The target is an antibiotic biosynthesis monooxygenase from Acetobacteraceae, possibly a single domain of the protein. The binder is an antibody Fv, and its site is a largely helical surface bordered by strands.

Target sequence: MMSEPVYLTAIIEVAPQHADQADRAMQDCIAHSRKEKACQRYFIYRDLEKPGRFVANEIWASSEGLDAHSASPHFQALIATLKTLSAKIEIMKVSPIEPQA

Starting Fv: VH: DVQLQESGPSLVKPSQTLSLTCSVTGDPFNQFINSWIRKFPGNRLEYMGFVGLTGRAKYNPSLKSRISITRDTSKNQYYLDLNSVTTEDTATYYCANQNLRYWGQGTLVTVSA VL: DIVLTQSPATLSVTPGNSVSLSCRASQSIDNLLHWYQQKSHESPRLLIKYASQLLSGIPSRFSGSGSGTDFTLSINSVETEDFGMYFCQQSKDLLYTFGGGTKLEIK

The two are predicted to dock like this:
């Protein structure tokens, strides 16, 4: 099957006092994720109006590439840290809206 | 604090479909990716497959024509269907998270006429 | 697929002695090898991830080593609670495989 890119947006929330710890864990995961062959985009942003809320935007070359990412040591390390911080995570599989040609 | 629990029938007749449910509580991260594993008499473990983050599943090639793994993220439930069972499918069935850190208690399914 | 061969199949030991369990992969799996313990009537319990990383809560008498194709689980001074089955599992391929297991039993 010809692979199709997978687009993800995630909202991650921790208590405000945990925001810096979450940020540090995310920095390591960002650095390693961007080295993955299938990673086309990997950014995590802080919400400037809600301390402790983060937004991730990701593009993966294929569903298989995303599966490999989710099994990776760096992603698993981030998830473990976020669990200790009682994070809430919402993941949205999304499709880009394209302008009409 | 993560708990997985398998449920379903303990006895299935040959040629029928074995259907199991995995219920996950205590850790919403596990609601996205779930694995099924079985242990045969004689202590051999077989990884059956998983459903990935996109909702697409991947299956052990030895089972791919008979197996379906699906999910309902609103209920935090994962489902295993194994079609056309034989006595060789008698095993203890487990669900687990992606890195196999957390396992259910397992449910013994006997396939017998 | 990646075949994991565990040896010996059965290991009889007197409590207090030390043992080593072997897992050999049919091809290099880097450090993506994990060890589980399964006691009678229990689910598998992850002991060691990535060949050598001991999980929190696992006694320090357990250790793991190896990379590539040859891996070892060591138990220093075996205790009676350690008897049971031990499995290795690879995660190089997302369709995981397990070794055939080693039964650790009292001598």
């Amino acid at each position: 099957m010809m692979s199709e890119p997978v687009y993800l947006t995630a909202i991650i929330e921790v208590a405000p006092q945990h925001a810096d710890q979450a940020d540090r864990a995310m920095q390591d995961c960002i650095a390693h994720s961007r080295k993955e062959k299938a990673c086309q985009r990997y950014f995590i942003y802080r919400d400037l109006e809600k301390p402790g809320r983060f937004v991730a935007n990701e593009i993966w070359a294929s569903s298989e590439g995303l599966d490999a990412h989710s099994a990776s040591p760096h992603f698993q390390a981030l998830i473990a840290t976020l669990k200790t911080l009682s994070a809430k995570i919402e993941i949205m599989k999304v499709s880009p809206i394209e302008p009409q040609a | 604090d993560v708990q997985l629990q398998e449920s379903g029938p303990s006895l299935v007749k040959p040629s029928q479909t074995l259907s199991l449910t995995c219920s996950v509580t205590g850790d919403p991260f596990n609601q996205f990716i779930n694995s099924w594993i079985r242990k045969f008499p004689g202590n051999r473990l077989e990884y059956m497959g998983f459903v990935g983050l996109t909702g697409r599943a991947k299956y052990n090639p030895s089972l791919k024509s008979r197996i379906s793994i699906t999910r309902d993220t609103s209920k935090n439930q994962y489902y295993l269907d194994l079609n056309s069972v034989t006595t060789e499918d008698t095993a203890t069935y487990y669900c687990a998270n992606q890195n196999l850190r957390y396992w259910g208690q397992g449910t013994l399914v006997t396939v017998s006429a | 697929d990646i075949v994991l061969t565990q040896s010996p199949a059965t290991l009889s030991v007197t409590p207090g002695n030390s043992v080593s369990l072997s897992c050999r992969a049919s091809q290099s799996i880097d450090n993506l090898l994990h060890w589980y313990q399964q006691k009678s009537h229990e689910s598998p319990r992850l002991l060691i991830k990535y060949a050598s990383q001991l999980l929190s809560g696992i006694p320090s008498r357990f250790s793991g080593s190896g990379s590539g194709t040859d891996f070892t689980l060591s138990i220093n001074s075996v205790e009676t609670e350690d008897f049971g089955m031990y499995f290795c599992q690879q995660s190089k391929d997302l369709l995981y495989t397990f070794g055939g297991g080693t039964k650790l039993e009292i001598k």

All structures are models, and whether a mutation helps or hurts binding was calculated, with no experiment to confirm it. Each variant is made from and compared with the reference, the best design so far. Numbering runs sequentially along each chain. Antibody residues are marked heavy or light, and unmarked residues belong to the target.

## Variant 1

Light Leu94, in CDR-L3, packs against Asp67 and Ala68. What does light Leu94Phe do?

Result: It is predicted to impair binding greatly. No reliable bound structure emerges, perhaps because the ring is too large to sit against this helix.

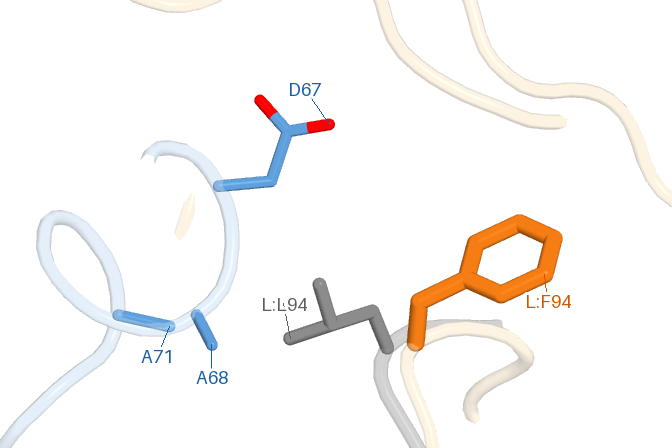
Light Leu94Phe overlaid on the reference pose near Asp67, Ala68 and Ala71, with the old side chain gray, the new one orange and target residues blue. Only one of the repeated predictions is pictured each time, with dashes for its possible hydrogen bonds; the text goes by what most predictions agree on, which may be fewer bonds.

## Variant 2

Light Tyr50, in CDR-L2, rests on Pro73. How does light Tyr50Met compare?

Result: It ranks about level, and the reference stays. Methionine also covers Pro73, suggesting that a ring is optional. Heavy Phe32 gains contact with Phe75, while heavy Gln98 loses a hydrogen bond to Ser70.

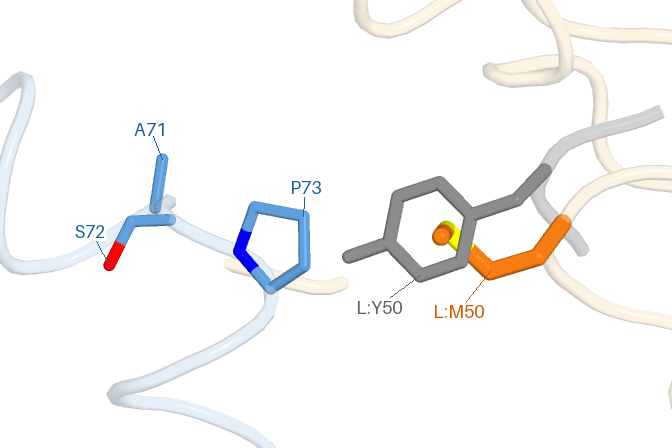
Light Tyr50Met beside Ala71, Ser72 and Pro73.

## Variant 3

Heavy Leu53, in CDR-H2, packs against Leu66. What follows from heavy Leu53Ile?

Result: The calculation favors it, and it becomes the reference. Isoleucine keeps the Leu66 contact, and heavy Arg56 leaves Ser63. Heavy Phe32 and heavy Gln98 change as in the previous variant, so those shifts hardly explain the gain. Branching nearer the backbone may simply fit better.

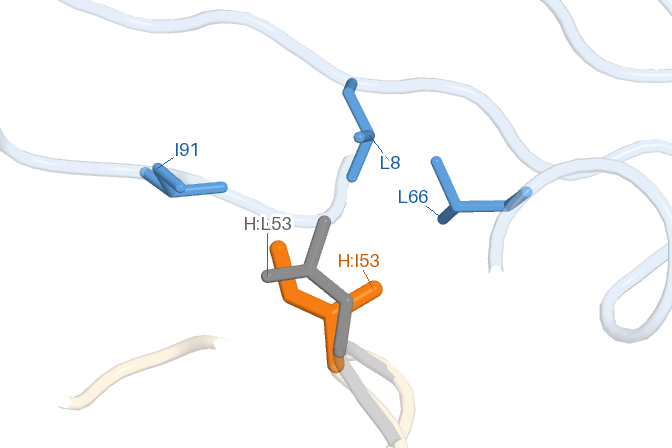
Heavy Leu53Ile with Leu8, Leu66 and Ile91.

## Variant 4

Heavy Gly52, in CDR-H2, only grazes Asp67. How does heavy Gly52Asn fare?

Result: It ranks far lower. Asparagine hydrogen-bonds to Ser63 and Asp67, but heavy Ile53 loses Leu66 and heavy Gln98 loses its bond to Gln76. Making room for a side chain probably disturbs the loop's fit.

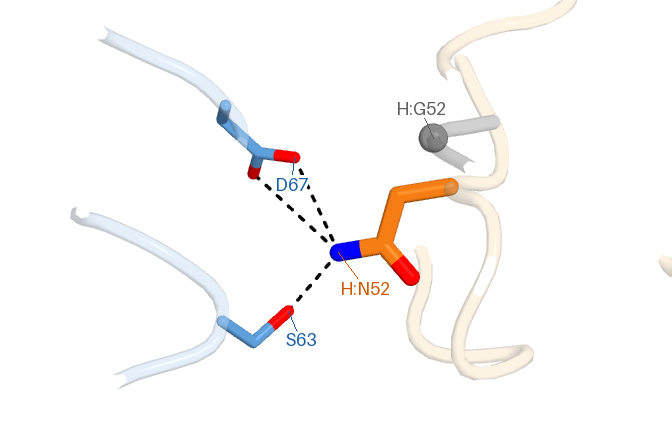
Heavy Gly52Asn with Ser63 and Asp67.

## Variant 5

What happens when the same glycine, at the edge of Asp67, undergoes heavy Gly52Phe?

Result: The calculation strongly disfavors it and finds no dependable pose. With polar and aromatic replacements both faring badly, this position seems to need glycine's small size or backbone freedom.

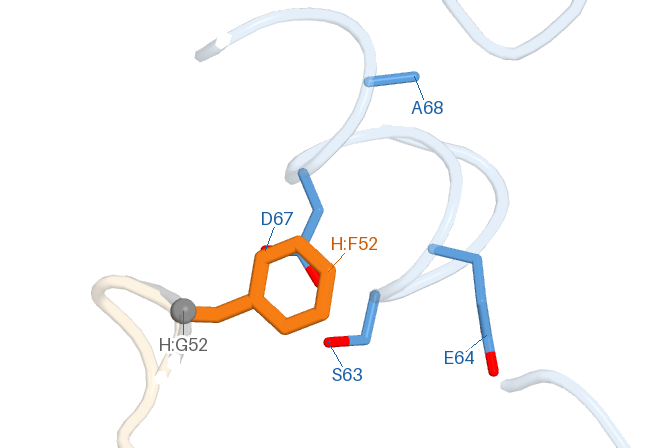
Heavy Gly52Phe overlaid on the reference pose near Ser63, Glu64, Asp67 and Ala68.

## Variant 6

Heavy Phe29, in CDR-H1, lies against Ile79, Lys83 and Ile89. What is the effect of heavy Phe29Lys?

Result: Predicted binding is severely impaired, and the complex cannot be modelled with confidence. Lysine would put a charge on a hydrophobic patch, next to the like charge of Lys83.

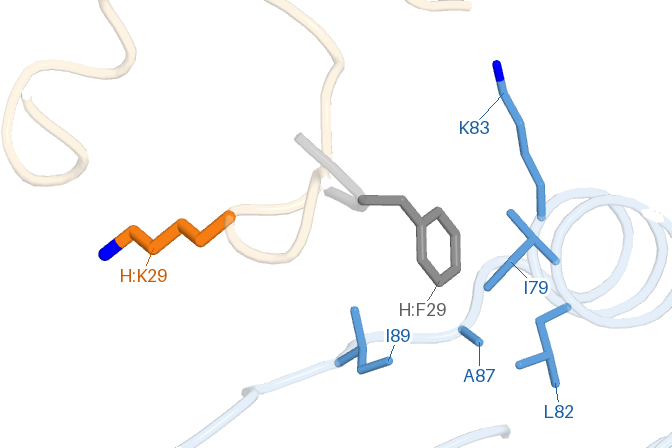
Heavy Phe29Lys overlaid on the reference pose near Ile79, Leu82, Lys83, Ala87 and Ile89.

## Variant 7

Heavy Asn99, in CDR-H3, packs against Gln76 and hydrogen-bonds to it. Where does heavy Asn99Glu rank?

Result: It ranks lower. Glutamate still touches Gln76 but forms no hydrogen bond, probably because it is longer and lacks asparagine's donor group.

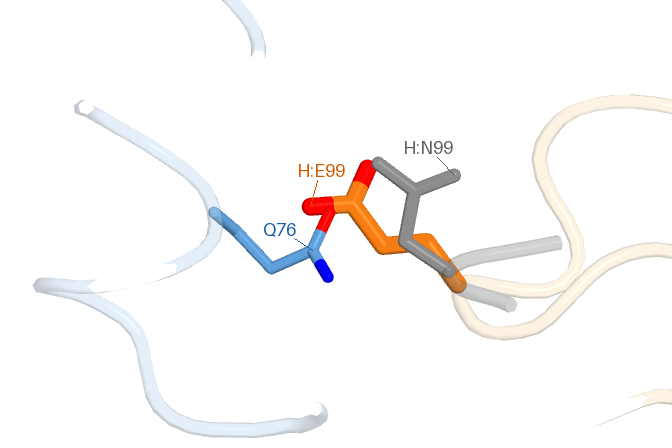
Heavy Asn99Glu beside Gln76.

## Variant 8

Heavy Ile33, in CDR-H1, packs against Asp67. What does heavy Ile33Leu bring?

Result: It is predicted to improve binding and is carried forward. Leucine touches the same residue, so the contacts leave the gain unexplained, though a closer fit is plausible.

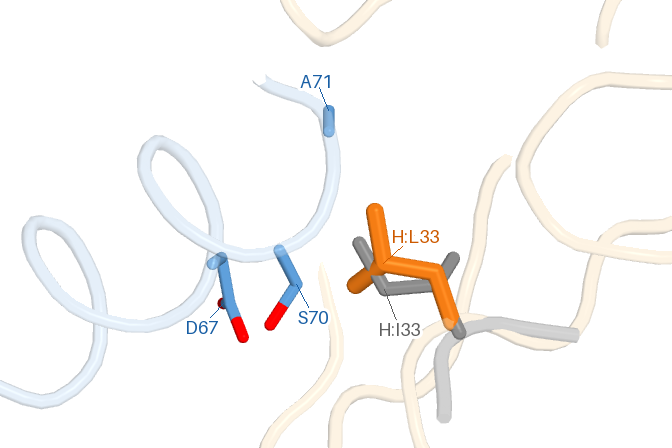
Heavy Ile33Leu with Asp67, Ser70 and Ala71.

## Variant 9

Heavy Gln98, in CDR-H3, now contacts Ser70 and Gln76 and hydrogen-bonds to the Ser70 backbone. How does heavy Gln98Ile perform?

Result: The calculation disfavors it. Isoleucine touches Ala71 instead. Heavy Asp1 takes over the Lys83 salt bridge from heavy Asp27, heavy Phe29 leaves Lys83, and heavy Phe32 leaves Ser70. Nonpolar bulk here may unsettle the neighboring CDR-H1.

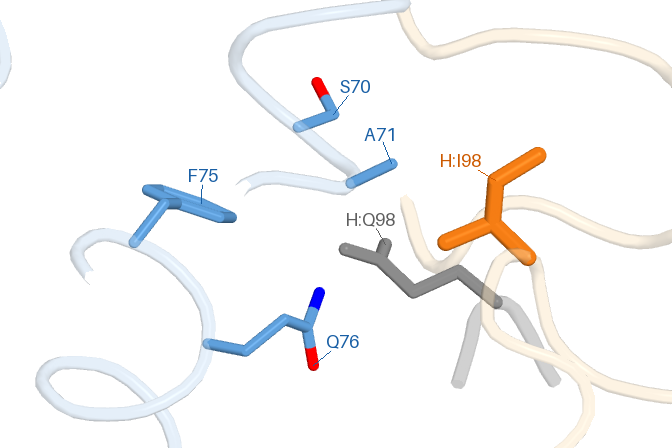
Heavy Gln98Ile with Ser70, Ala71, Phe75 and Gln76.

## Variant 10

Light Tyr50 still covers Pro73. What comes of light Tyr50Ser?

Result: This variant ranks lower. Serine makes no lasting target contact, and heavy Gln31 loses Ile91. Since methionine was tolerated, the position likely needs enough length and nonpolar surface to cover the proline.

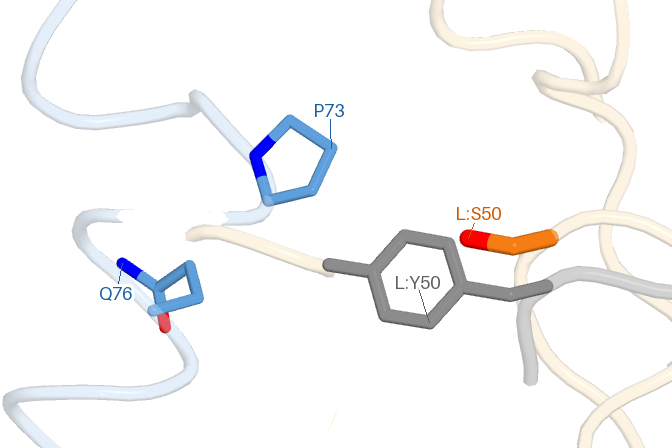
Light Tyr50Ser with Pro73 and Gln76.

## Variant 11

Heavy Leu33 sits against Asp67. How does the calculation judge heavy Leu33Tyr?

Result: It is predicted to impair binding. Tyrosine hydrogen-bonds to Asp67 and Ser70, heavy Phe29 reaches Ala87, and heavy Tyr102 bonds to Lys83. However, heavy Phe32 loses Ser70 and Phe75, and heavy Gln31 loses Ile91. The displaced packing apparently outweighs the new bonds.

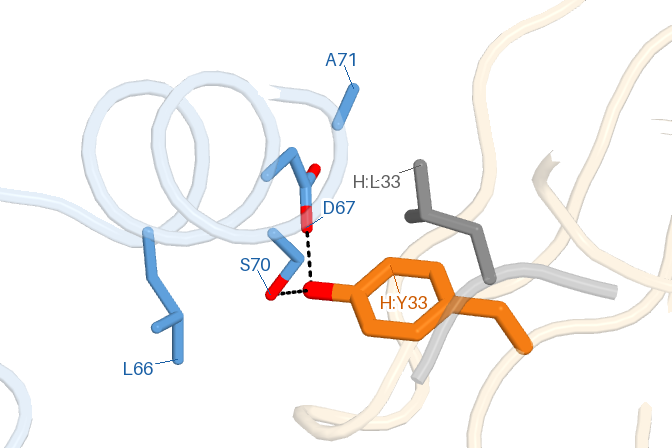
Heavy Leu33Tyr with Leu66, Asp67, Ser70 and Ala71.

## Variant 12

Heavy Arg56, in CDR-H2, touches Ser63 in the current reference. What does heavy Arg56Tyr change?

Result: It ranks higher and becomes the reference. Tyrosine packs against Ser63 and Glu64 and hydrogen-bonds to the latter. Light Leu32 gains Pro73, while heavy Gln31 loses Ile91. A rigid ring with a polar tip seems to suit this surface better than flexible arginine.

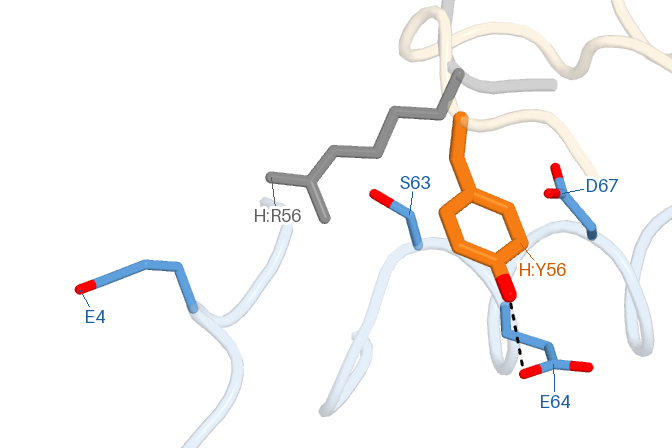
Heavy Arg56Tyr with Glu4, Ser63, Glu64 and Asp67.

## Variant 13

Heavy Gln98 now packs against Ser70 and Ala71, still bonded to the Ser70 backbone. What is expected of heavy Gln98Thr?

Result: The calculation favors it, making it the new reference. Threonine only brushes Ser70, Ala71 and Gln76, but heavy Asn30 gains a hydrogen bond to Gln76 and packs against Ile79. A small polar residue may let CDR-H1 settle in a way that isoleucine did not.

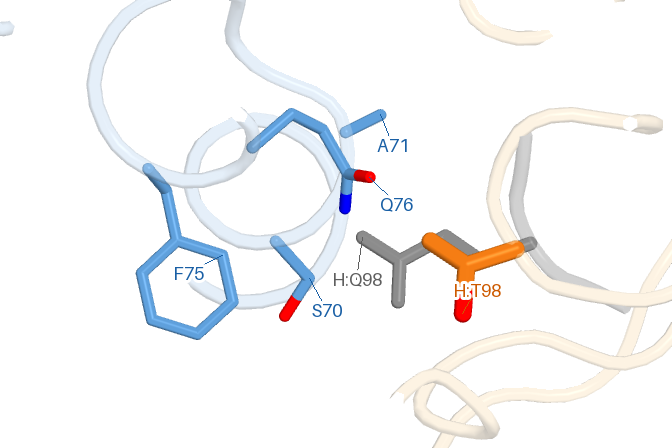
Heavy Gln98Thr with Ser70, Ala71, Phe75 and Gln76.

## Variant 14

Heavy Phe32, in CDR-H1, contacts Ser70, Phe75, Ile79 and Ile91. How does heavy Phe32Lys compare?

Result: It ranks much lower. Lysine holds no stable contact, and heavy Asn30 loses Gln76 and Ile79. Heavy Thr98 gains Ala71 and heavy Ile53 gains a backbone hydrogen bond with Asp67, but these probably cannot offset vacating a hydrophobic pocket.

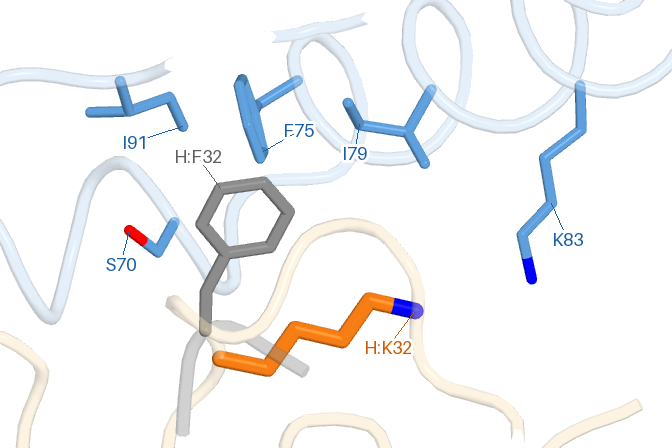
Heavy Phe32Lys with Ser70, Phe75, Ile79, Lys83 and Ile91.

## Variant 15

Heavy Phe29 now spans Ile79, Leu82, Lys83, Ala87 and Ile89. What does heavy Phe29Glu do?

Result: A large loss of binding is predicted. Glutamate finds no lasting partner, not even Lys83, and heavy Asn30 loses its bond to Gln76. Both charges have now fared badly here, which points to hydrophobic packing as the requirement.

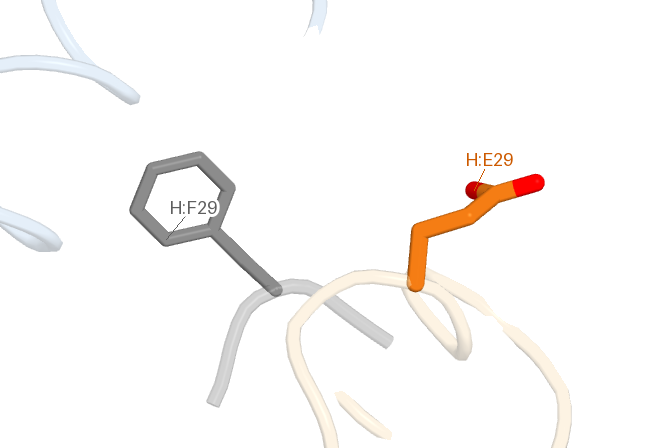
Heavy Phe29Glu with the reference binder overlaid on the new pose, where no target residue is near enough to draw.

## Variant 16

Heavy Ile53 packs against Leu8 and Leu66 and makes a backbone hydrogen bond with Lys93. Where does heavy Ile53Pro rank?

Result: It ranks far below the reference. The backbone bond survives, but both leucine contacts go. Heavy Gln31 gains Ser70, Phe75 and Ile91, while heavy Phe29 loses Leu82 and heavy Asn30 loses Gln76 and Ile79. Proline is probably too short and constrained to fill this space.

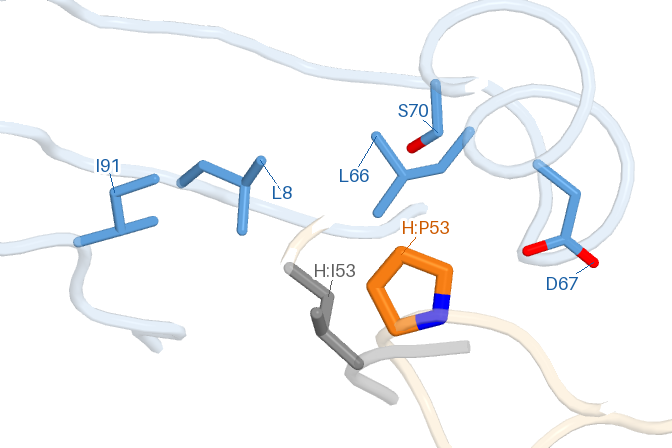
Heavy Ile53Pro with Leu8, Leu66, Asp67, Ser70 and Ile91.

## Variant 17

Heavy Leu33 still packs against Asp67. What follows from heavy Leu33Asn?

Result: It is strongly disfavored by the calculation. Asparagine trades that packing for a hydrogen bond to the Asp67 backbone, and heavy Asn30 loses Ile79. As the two side chains are similar in size, nonpolar character seems to matter.

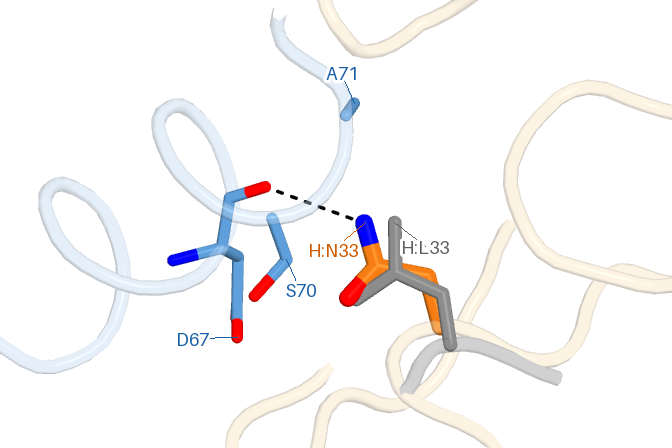
Heavy Leu33Asn with Asp67, Ser70 and Ala71.

## The final design

The best design is variant 13, which carries heavy Ile33Leu/Leu53Ile/Arg56Tyr/Gln98Thr and an unchanged light chain. It ranks far higher than the start, and its interface is modelled with confidence.

Final Fv: VH: DVQLQESGPSLVKPSQTLSLTCSVTGDPFNQFLNSWIRKFPGNRLEYMGFVGITGYAKYNPSLKSRISITRDTSKNQYYLDLNSVTTEDTATYYCANTNLRYWGQGTLVTVSA VL: DIVLTQSPATLSVTPGNSVSLSCRASQSIDNLLHWYQQKSHESPRLLIKYASQLLSGIPSRFSGSGSGTDFTLSINSVETEDFGMYFCQQSKDLLYTFGGGTKLEIK

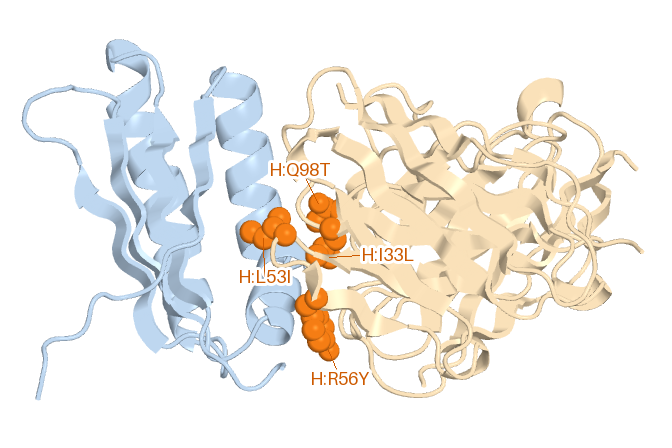
The final complex, with the target pale blue, the binder pale orange and side chains that differ from the start as orange spheres.

## What the target wants

The predictions favor hydrophobic anchors: heavy Phe29 on the patch around Ile79 and Ile89, heavy Phe32 against Phe75 and Ile91, and heavy Ile53 against Leu8 and Leu66. Near Asp67, they prefer leucine at heavy 33 and light 94, and glycine at heavy 52.

Around these anchors, they favor heavy Tyr56 against Glu64, heavy Asn99 bonded to Gln76, and a small polar threonine at heavy 98. Tyrosine or methionine at light 50 can cover Pro73. The final model also has salt bridges from heavy Asp27 to Lys83 and from heavy Lys58 to Glu64, though neither position was mutated.

The calculations argue against charges in place of the two phenylalanines, proline at heavy 53, serine at light 50, and extra bulk near Asp67. They also disfavor hydrogen bonds gained at the expense of packing, as at heavy 33 and heavy 52.